The surface this antibody Fv covers on YhbY, a ribosome assembly RNA-binding protein from Spirochaetota, centers on a helix bearing acidic side chains and methionines. It extends along the following loop and strand, and takes in a nearby loop and part of the N-terminal region.

Target sequence: METLKASDKKKLKQISHGMQPVIMLGKNGLTDALIKALKIELENHEVVKVRFQKFQDEKNDMIEGLASMTESTIIKIIGNVAVLYKKSSDPEKNIL

Starting binder: VH: EVQLVQSGAEVKKPGESLRISCKGSGYDFTDDVITWVRQMPGKGLEWMGRIDLDDSETNYSPSFQGHVTISADKSISTAYLQWSSLKASDTAMYYCARYDRYRPHDDHYWGQGTLVTVSS VL: DIQMTQSPSSLSASVGDRVTITCRASQSVFGLVNWYQQKPGKAPKLLIYATSLLRSGVPSRFSGSGSGTDFTLTISSLQPEDFATYYCQQALKRSLLTFGQGTKVEIK

Here is the predicted structure of the unmutated complex.
């Protein structure tokens, strides 16, 4: 249940192709406000793109931190954009 | 069930080589990050380094850089910790631990430990 | 690298006591702090990640708090099975993780 199948990861990557980043990580890093906003977006949309506007040297570590703090799964990383997935508690929103 | 099983205890002399192993089972090992942790007798935990099994990238604590080698064989789901020349100060318990690179909050499993004793 | 300074190094307590262990990071870790429990002869066990999130199966008497550089593990009512050594760990820089030196909790 906690590990995505390879077919699920592929489907989520395909869904993410046309999406715009709605969460921006800026100079203040992993703020409470950022984490709260990301949790809300994950609950509502399950797949969310996060753009790193700062912290290029730390971004790979900070992406893992984002996933840990939001209890989400890293689907892919392209340049300064991370794609995260978390199953919504609302079954009507489930995309898998 | 996810399990990490480490190789058995070792008794060695200074100057000898040694490779200990950490074998994973119960799912796809290739997404794992395997870390190695040293615990000297009566002392705390020391992070030694890691290997990311997706791309084989390794990172070492400065205290261990050049002294140990971390590697893996994905075909048998096994990570390794290796010394080319043991010192008496290498006497310790060695743990491997894993987490999923893509779900780092989940699946934190530890091996049972490997006791390495290095003495004349 | 990021140093984690843990205090106290040991403490004695009775069953039912409230126990507090603190951990200070040498720089901000953005709340990416884990707490581990280790019993003699056993591997460490993750209790808390991201400052305050309990690992599945961890009793609710364990809690974590903190921000910036200062972090706390609290056991609200110590039980006999809680006598162990506890370690904090920064998880911000996963390519160079660091542990605190440990806090041994002993029966009074």
């Amino acid at each position: 249940m906690e590990t995505l199948k390879a077919s699920d990861k592929k489907k989520l990557k395909q869904i993410s192709h046309g999406m715009q980043p709605v969460i921006m990580l800026g100079k203040n890093g992993l703020t409470d406000a950022l984490i709260k906003a990301l949790k809300i977006e994950l609950e509502n949309h399950e797949v969310v793109k996060v753009r790193f506007q700062k912290f290029q040297d730390e971004k790979n570590d900070m992406i893992e931190g984002l996933a840990s703090m939001t209890e989400s799964t890293i689907i892919k990383i392209i340049g300064n954009v991370a794609v995260l997935y978390k199953k919504s508690s609302d079954p009507e929103k489930n995309i898998l | 069930e996810v399990q990490l099983v480490q190789s058995g205890a070792e008794v060695k002399k200074p100057g000898e080589s040694l490779r200990i192993s950490c074998k994973g089972s119960g799912y796809d090992f290739t997404d794992d990050v395997i870390t190695w942790v040293r615990q000297m007798p009566g002392k705390g935990l020391e992070w030694m380094g890691r290997i990311d099994l997706d791309d084989s990238e390794t990172n070492y604590s400065p205290s261990f850089q050049g002294h140990v080698t971390i590697s893996a064989d994905k075909s048998i789901s096994t990570a390794y910790l290796q010394w080319s020349s043991l010192k008496a100060s290498d006497t310790a318990m060695y743990y491997c631990a894993r987490y999923d690179r893509y779900r780092p909050h989940d699946d934190h499993y530890w091996g049972q430990g490997t006791l390495v004793t290095v003495s004349s | 690298d990021i140093q984690m300074t843990q205090s106290p190094s040991s403490l004695s307590a009775s069953v039912g006591d409230r126990v507090t262990i603190t951990c200070r990071a040498s720089q901000s870790v953005f709340g990416l702090v884990n707490w581990y429990q280790q019993k003699p002869g056993k591997a460490p066990k993750l209790l808390i990640y991201a400052t305050s999130l309990l690992r599945s199966g961890v009793p609710s008497r364990f809690s974590g708090s903190g921000s910036g550089t200062d972090f706390t593990l609290t056991i609200s009512s110590l039980q006999p099975e809680d006598f162990a050594t506890y370690y904090c760990q920064q998880a911000l820089k996963r390519s160079l993780l660091t542990f605190g030196q440990g806090t041994k909790v002993e029966i009074k």

Nothing here is measured: the structures are computed, and each change in binding reflects how a structure prediction model rates that variant's interface. Binder residues are marked HC (heavy chain) or LC (light chain), and unmarked residues belong to the target. Numbering is sequential along each chain.

At the outset, the HC CDR3 loop lies across the end of the helix and pairs with the backbone of Ile74, while HC Asp31 forms a salt bridge with Lys9. The light chain covers Leu30, Gly65 and Met69, and the chains converge on Glu64 through HC Tyr99 and LC Arg94.

The first step puts aspartate in place of LC Tyr49, a framework residue that rests against Glu71 and hydrogen bonds to it. This variant is predicted to be a stronger binder than the starting design, and it becomes the parent sequence on which new mutations are made. The aspartate only grazes Ser68, so the contacts do not explain the gain.

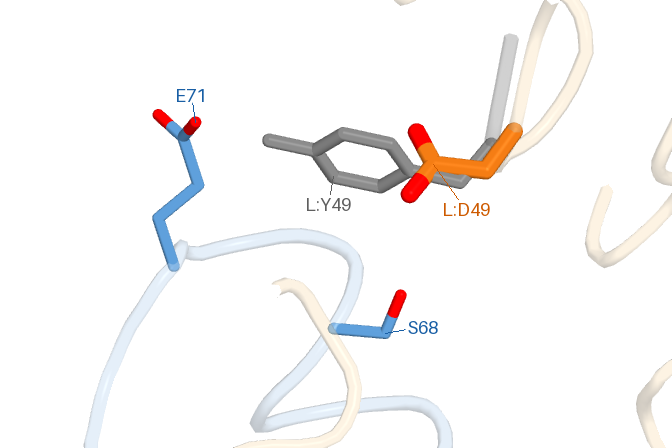
Aspartate (orange) in place of LC Tyr49 (gray), with target residues Ser68 and Glu71 in blue. In every panel, a dashed line is a polar contact in that particular model; the description keeps to bonds found in a majority of the models.

Next comes tyrosine in place of LC Arg94, the CDR3 residue that lies against Glu64 and forms a salt bridge with it. The model expects binding to fall sharply, so the arginine stays. The variant cannot be placed on the target with confidence. Losing the positive charge beside an acidic helix is the likely cause.

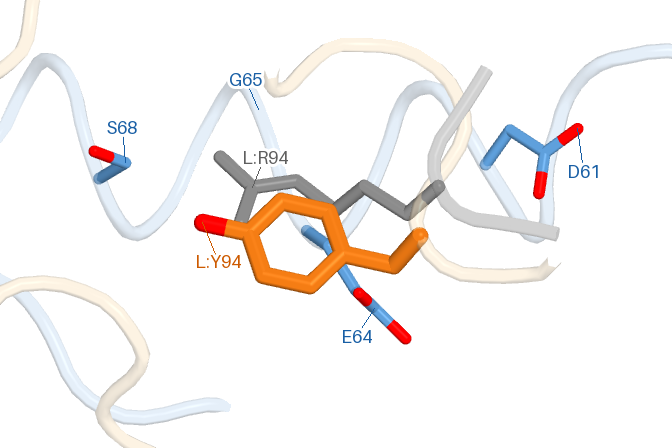
Tyrosine in place of LC Arg94, with target Asp61, Glu64, Gly65 and Ser68.

Serine in place of HC Arg50 shortens a CDR2 side chain that just reaches Glu64. From what the model says, this likely diminishes binding, and it is not kept. The serine has no consistent contact, although LC Leu92 now meets Met62 and LC Arg94 meets Asp61. A positive charge near Glu64 may help even without close contact.

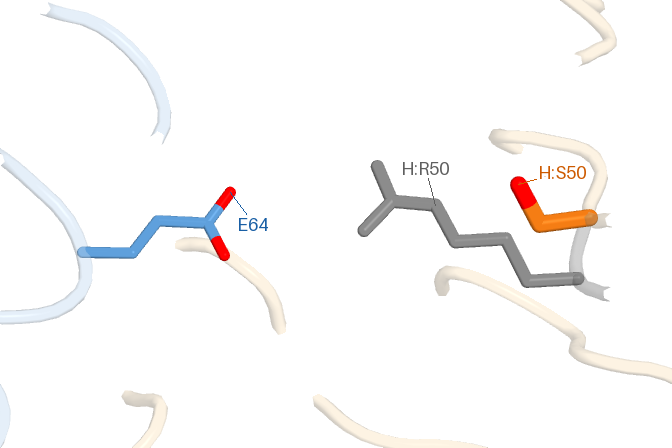
Serine in place of HC Arg50, with target Glu64.

Arginine goes in place of LC Leu92, a CDR3 residue that brushes Asp61 and Met62. With this mutation, predicted binding goes up, and the variant becomes the parent sequence. LC Arg92 forms a salt bridge with Glu58, and LC Arg94 now lies against Asp61 and pairs with its charge. The loop appears better matched to the acidic start of the helix.

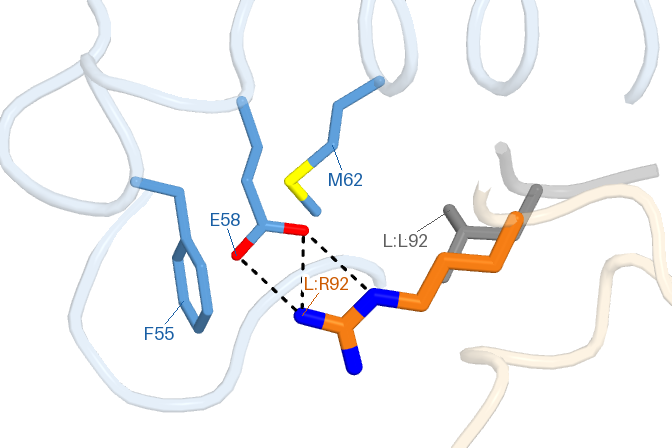
Arginine in place of LC Leu92, with target Phe55, Glu58 and Met62.

Lysine in place of LC Arg92 then changes the group that pairs with Glu58 while keeping its charge. The target is expected to be bound worse than by the parent sequence, which keeps its arginine. The lysine only skims Glu58 and Asp61, and LC Arg94 lets go of Asp61. Charge alone seems insufficient; arginine's longer reach and broad guanidinium group probably matter.

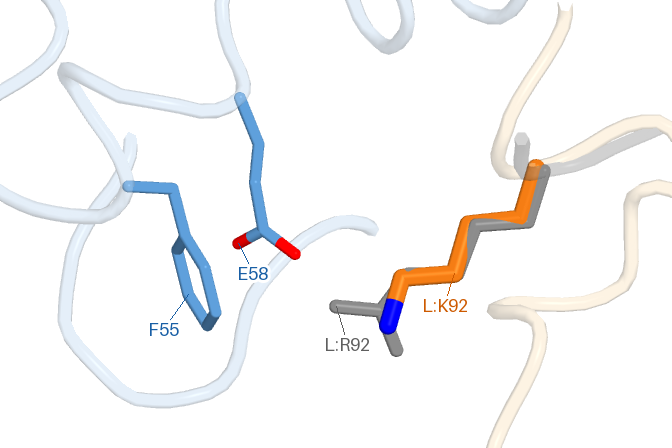
Lysine in place of LC Arg92, with target Phe55 and Glu58.

The next step combines histidine in place of HC Pro104, tryptophan in place of LC Leu32 and histidine in place of LC Arg92. The proline sits on Glu64, Ala67 and Ser68, the leucine covers Leu30, Gly65 and Met69, and the arginine pairs with Glu58. The variant is modelled as a far weaker binder and is set aside. No reliable pose emerges. Crowding against the helix and a lost salt bridge are both plausible, but no single mutation can be blamed.

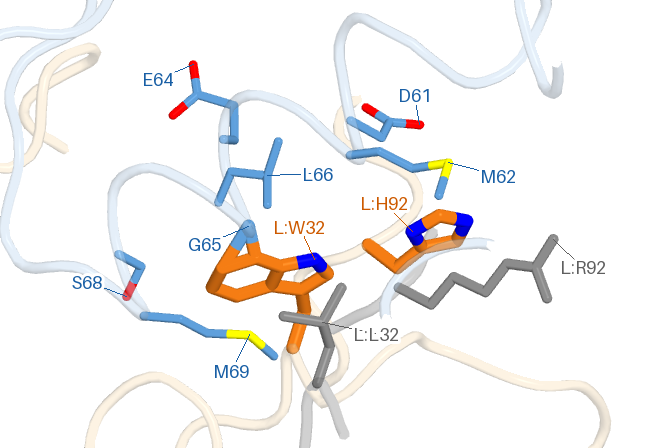
Tryptophan in place of LC Leu32 and histidine in place of LC Arg92, with target helix residues including Asp61, Gly65 and Met69.

Lysine in place of LC Leu53 puts a charge on a CDR2 position that touches Met69. The model expects binding to hold, and the parent sequence is unchanged. The lysine forms a salt bridge with Glu71 and a hydrogen bond to the Ser68 backbone, while LC Ser95 bonds to Asp61. However, LC Arg94 loses Asp61 and LC Leu32 loses Leu30, so gains and losses may cancel.

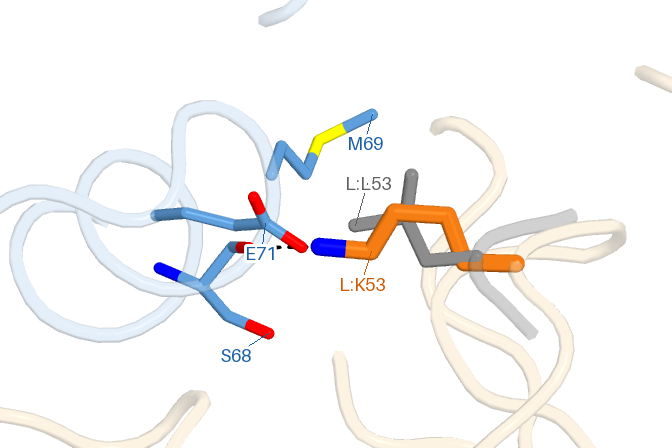
Lysine in place of LC Leu53, with target Ser68, Met69 and Glu71.

In the same loop, isoleucine goes in place of LC Ala50, which also rests on Met69. By the model's account this likely diminishes binding greatly, and alanine is retained. Isoleucine still touches Met69, but LC Leu32 loses Leu30, LC Arg94 eases off Asp61, and HC His105 loses a hydrogen bond to the Ser72 backbone. Such scattered losses suggest that the extra bulk shifts the whole binder.

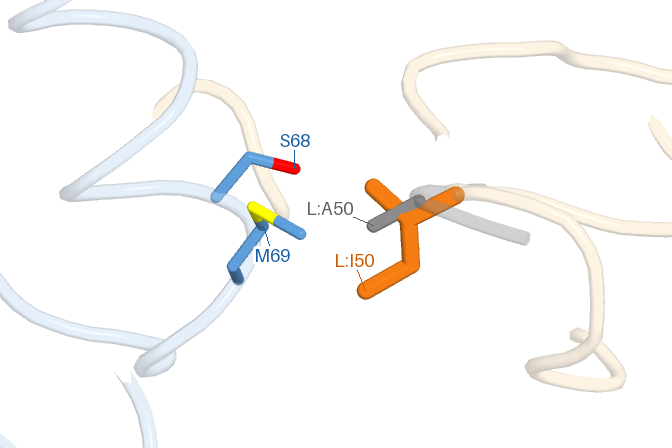
Isoleucine in place of LC Ala50, with target Ser68 and Met69.

Another combination brings glutamate in place of HC Arg101, tyrosine in place of LC Phe30 and serine in place of LC Arg92. In the parent sequence, HC Arg101 grazes Glu64 and Ile74, LC Phe30 nestles among Gly29, Leu30, Phe55 and Met62, and LC Arg92 pairs with Glu58. Computed binding goes down steeply, and all three are dropped. The model finds no dependable pose. A more negative binder may be repelled by this acidic surface, and a hydroxyl may suit the nonpolar patch poorly, but the effects cannot be separated.

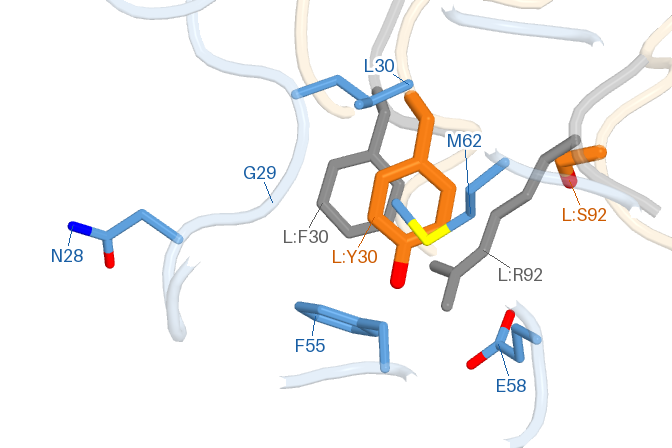
Tyrosine in place of LC Phe30 and serine in place of LC Arg92, laid onto the parent pose near target Leu30, Phe55, Glu58 and Met62.

Isoleucine in place of LC Phe30 changes only the CDR1 residue in that patch around Leu30 and Phe55. The target is predicted to be bound far worse, so phenylalanine stays. Isoleucine keeps Leu30 but no longer covers Gly29, Phe55 or Met62, and LC Leu32 slips off Leu30. The patch seems to need the breadth of an aromatic ring as well as hydrophobicity.

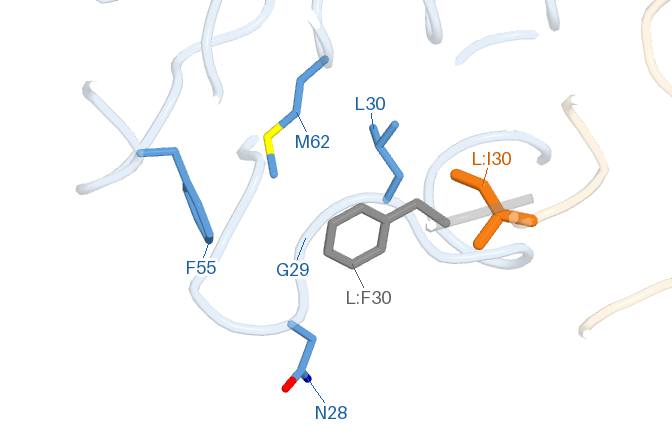
Isoleucine in place of LC Phe30, with target Asn28, Gly29, Leu30, Phe55 and Met62.

Leucine in place of LC Ala50 returns to the contact with Met69. This variant is a far weaker binder in the prediction and is discarded. Its pose is too uncertain to read. Together with isoleucine, it suggests there is room here for only a small side chain.

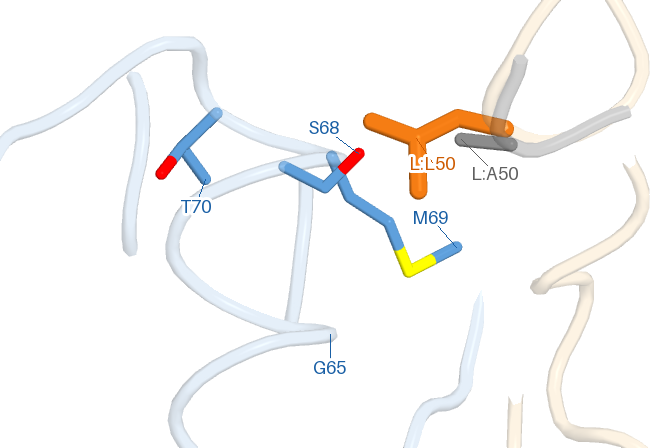
Leucine in place of LC Ala50, laid onto the parent pose beside target Gly65, Ser68, Met69 and Thr70.

Tyrosine goes in place of LC Leu32, the CDR1 residue over Leu30, Gly65 and Met69. The model expects a large fall in binding, and leucine remains. Tyrosine keeps those partners and adds Met62, including a hydrogen bond to its backbone, so the contacts do not account for the loss. Perhaps a ring is too large for the close approach that Gly65 allows.

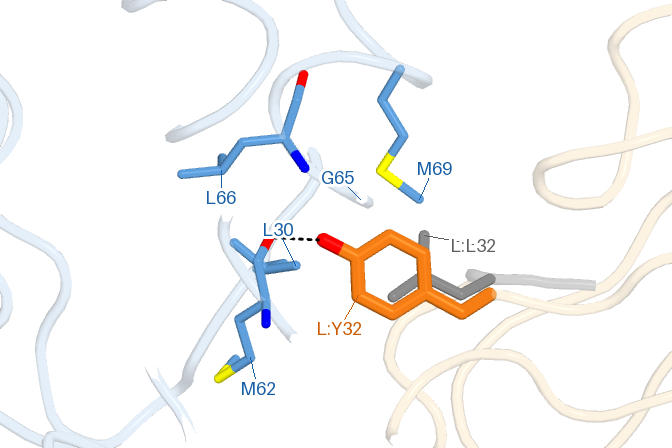
Tyrosine in place of LC Leu32, with target Leu30, Met62, Gly65, Leu66 and Met69.

Glutamate in place of HC Pro104 alters the CDR3 residue seated on Glu64, Ala67 and Ser68. The model indicates that this likely weakens binding severely, so proline is kept. The glutamate lies elsewhere, forming a salt bridge with Lys9 and a backbone hydrogen bond with Leu4. HC Arg103 moves from Thr73 onto Ala67 and Ser68, and HC His105 comes away from Glu71. Proline probably holds the loop in shape, and an acid is a poor neighbor for Glu64.

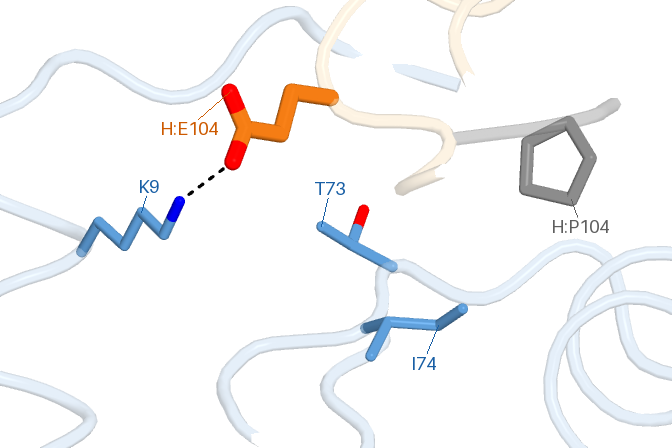
Glutamate in place of HC Pro104, with the parent binder laid onto the new pose near target Lys9, Thr73 and Ile74.

Arginine goes in place of HC His105, which touches Glu71 and Ser72 and bonds to the Ser72 backbone. Modelled binding stays about level, and the parent sequence keeps histidine. The arginine lies along Ser68 and Glu71 without forming a salt bridge, apparently an even trade.

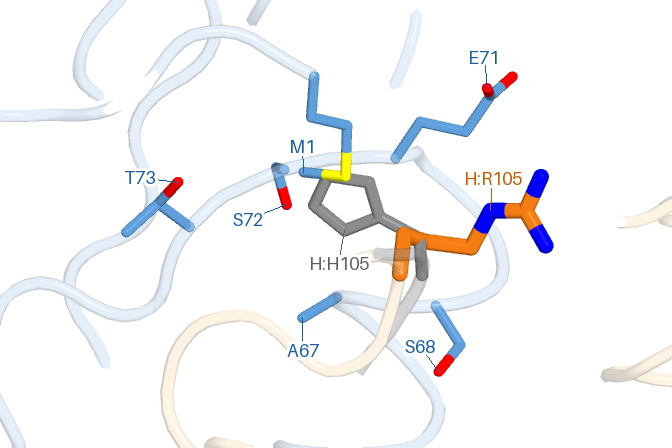
Arginine in place of HC His105, with target residues including Ser68, Glu71 and Ser72.

Asparagine in place of HC Tyr102 changes a residue that leans on Ile74 and bonds to it backbone to backbone. The target is expected to be bound about as well as before, and the mutation is not carried forward. Asparagine preserves both interactions, though LC Leu32 loses Leu30. This position seems to work mainly through its backbone.

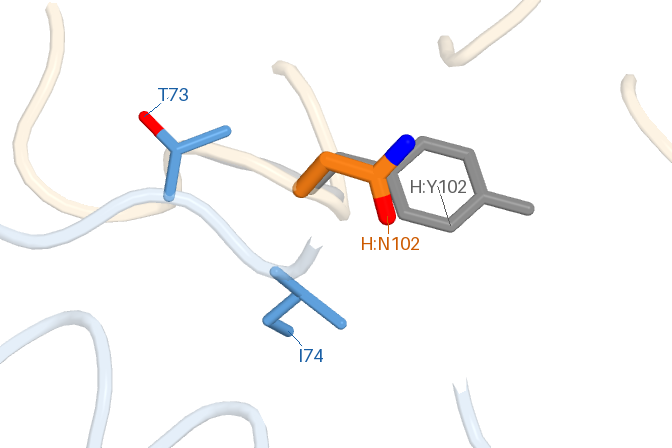
Asparagine in place of HC Tyr102, with target Thr73 and Ile74.

A further step joins lysine in place of HC Tyr27, lysine in place of HC Arg101 and glutamine in place of LC Arg55. HC Arg101 lightly touches Glu64 and Ile74, while the other two have no consistent target contact. The variant is predicted to be a stronger binder, and all three mutations are adopted. The new residues engage the target no more than the old ones did. Elsewhere, HC Arg103 gains a hydrogen bond to the Met1 backbone and HC His105 loses its bond to Ser72. The benefit may be indirect and cannot be assigned to any one mutation.

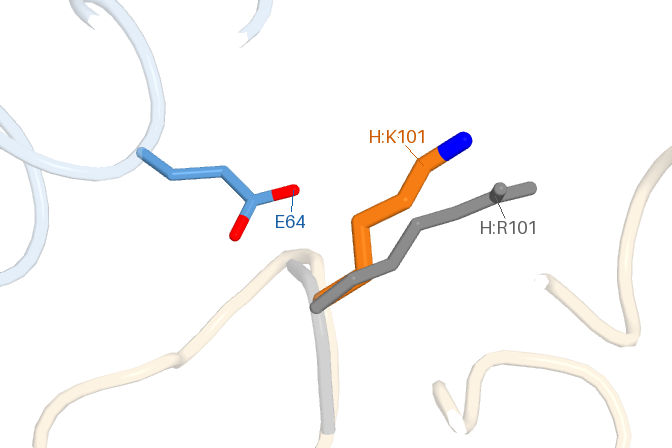
Lysine in place of HC Arg101, with target Glu64.

That variant is the best overall, with a confidently modelled interface and far better predicted binding than the start. It carries HC Lys27, HC Lys101, LC Asp49, LC Gln55 and LC Arg92.

Final binder: VH: EVQLVQSGAEVKKPGESLRISCKGSGKDFTDDVITWVRQMPGKGLEWMGRIDLDDSETNYSPSFQGHVTISADKSISTAYLQWSSLKASDTAMYYCARYDKYRPHDDHYWGQGTLVTVSS VL: DIQMTQSPSSLSASVGDRVTITCRASQSVFGLVNWYQQKPGKAPKLLIDATSLLQSGVPSRFSGSGSGTDFTLTISSLQPEDFATYYCQQARKRSLLTFGQGTKVEIK

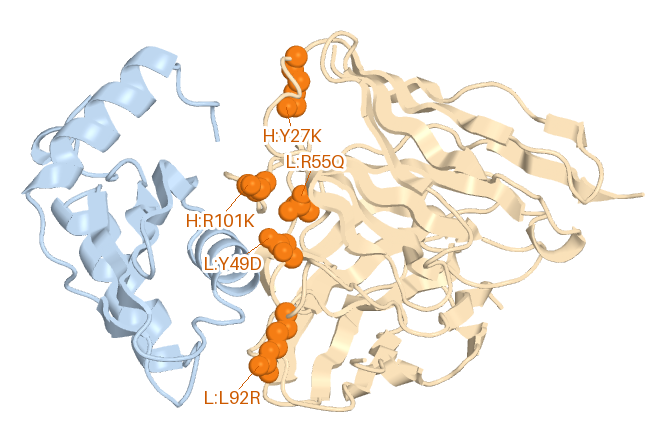
The whole final complex, with the target pale blue, the binder pale orange and side chains that differ from the start as orange spheres.

Against this target, the predictions favor arginines facing the acidic residues: LC Arg92 at Glu58, and LC Arg94 and HC Arg50 at Glu64, all forming salt bridges in the final model. The nonpolar surface calls for closely fitted side chains, with phenylalanine at LC 30 spanning Leu30, Phe55 and Met62, leucine at LC 32 over Gly65, and a small alanine at LC 50 against Met69. At LC 49, aspartate is preferred to tyrosine and ends up hydrogen bonded to Ser68.

In HC CDR3, the predictions favor proline at 104 against the helix, with the backbone of HC 102 paired to Ile74. There is some latitude at HC 102, HC 105 and LC 53, where the replacements tried make little difference. They disfavor added bulk at LC 32 or LC 50, loss of the ring at LC 30, an acid at HC 104, and replacement of the salt-bridging arginines, even by lysine at LC 92.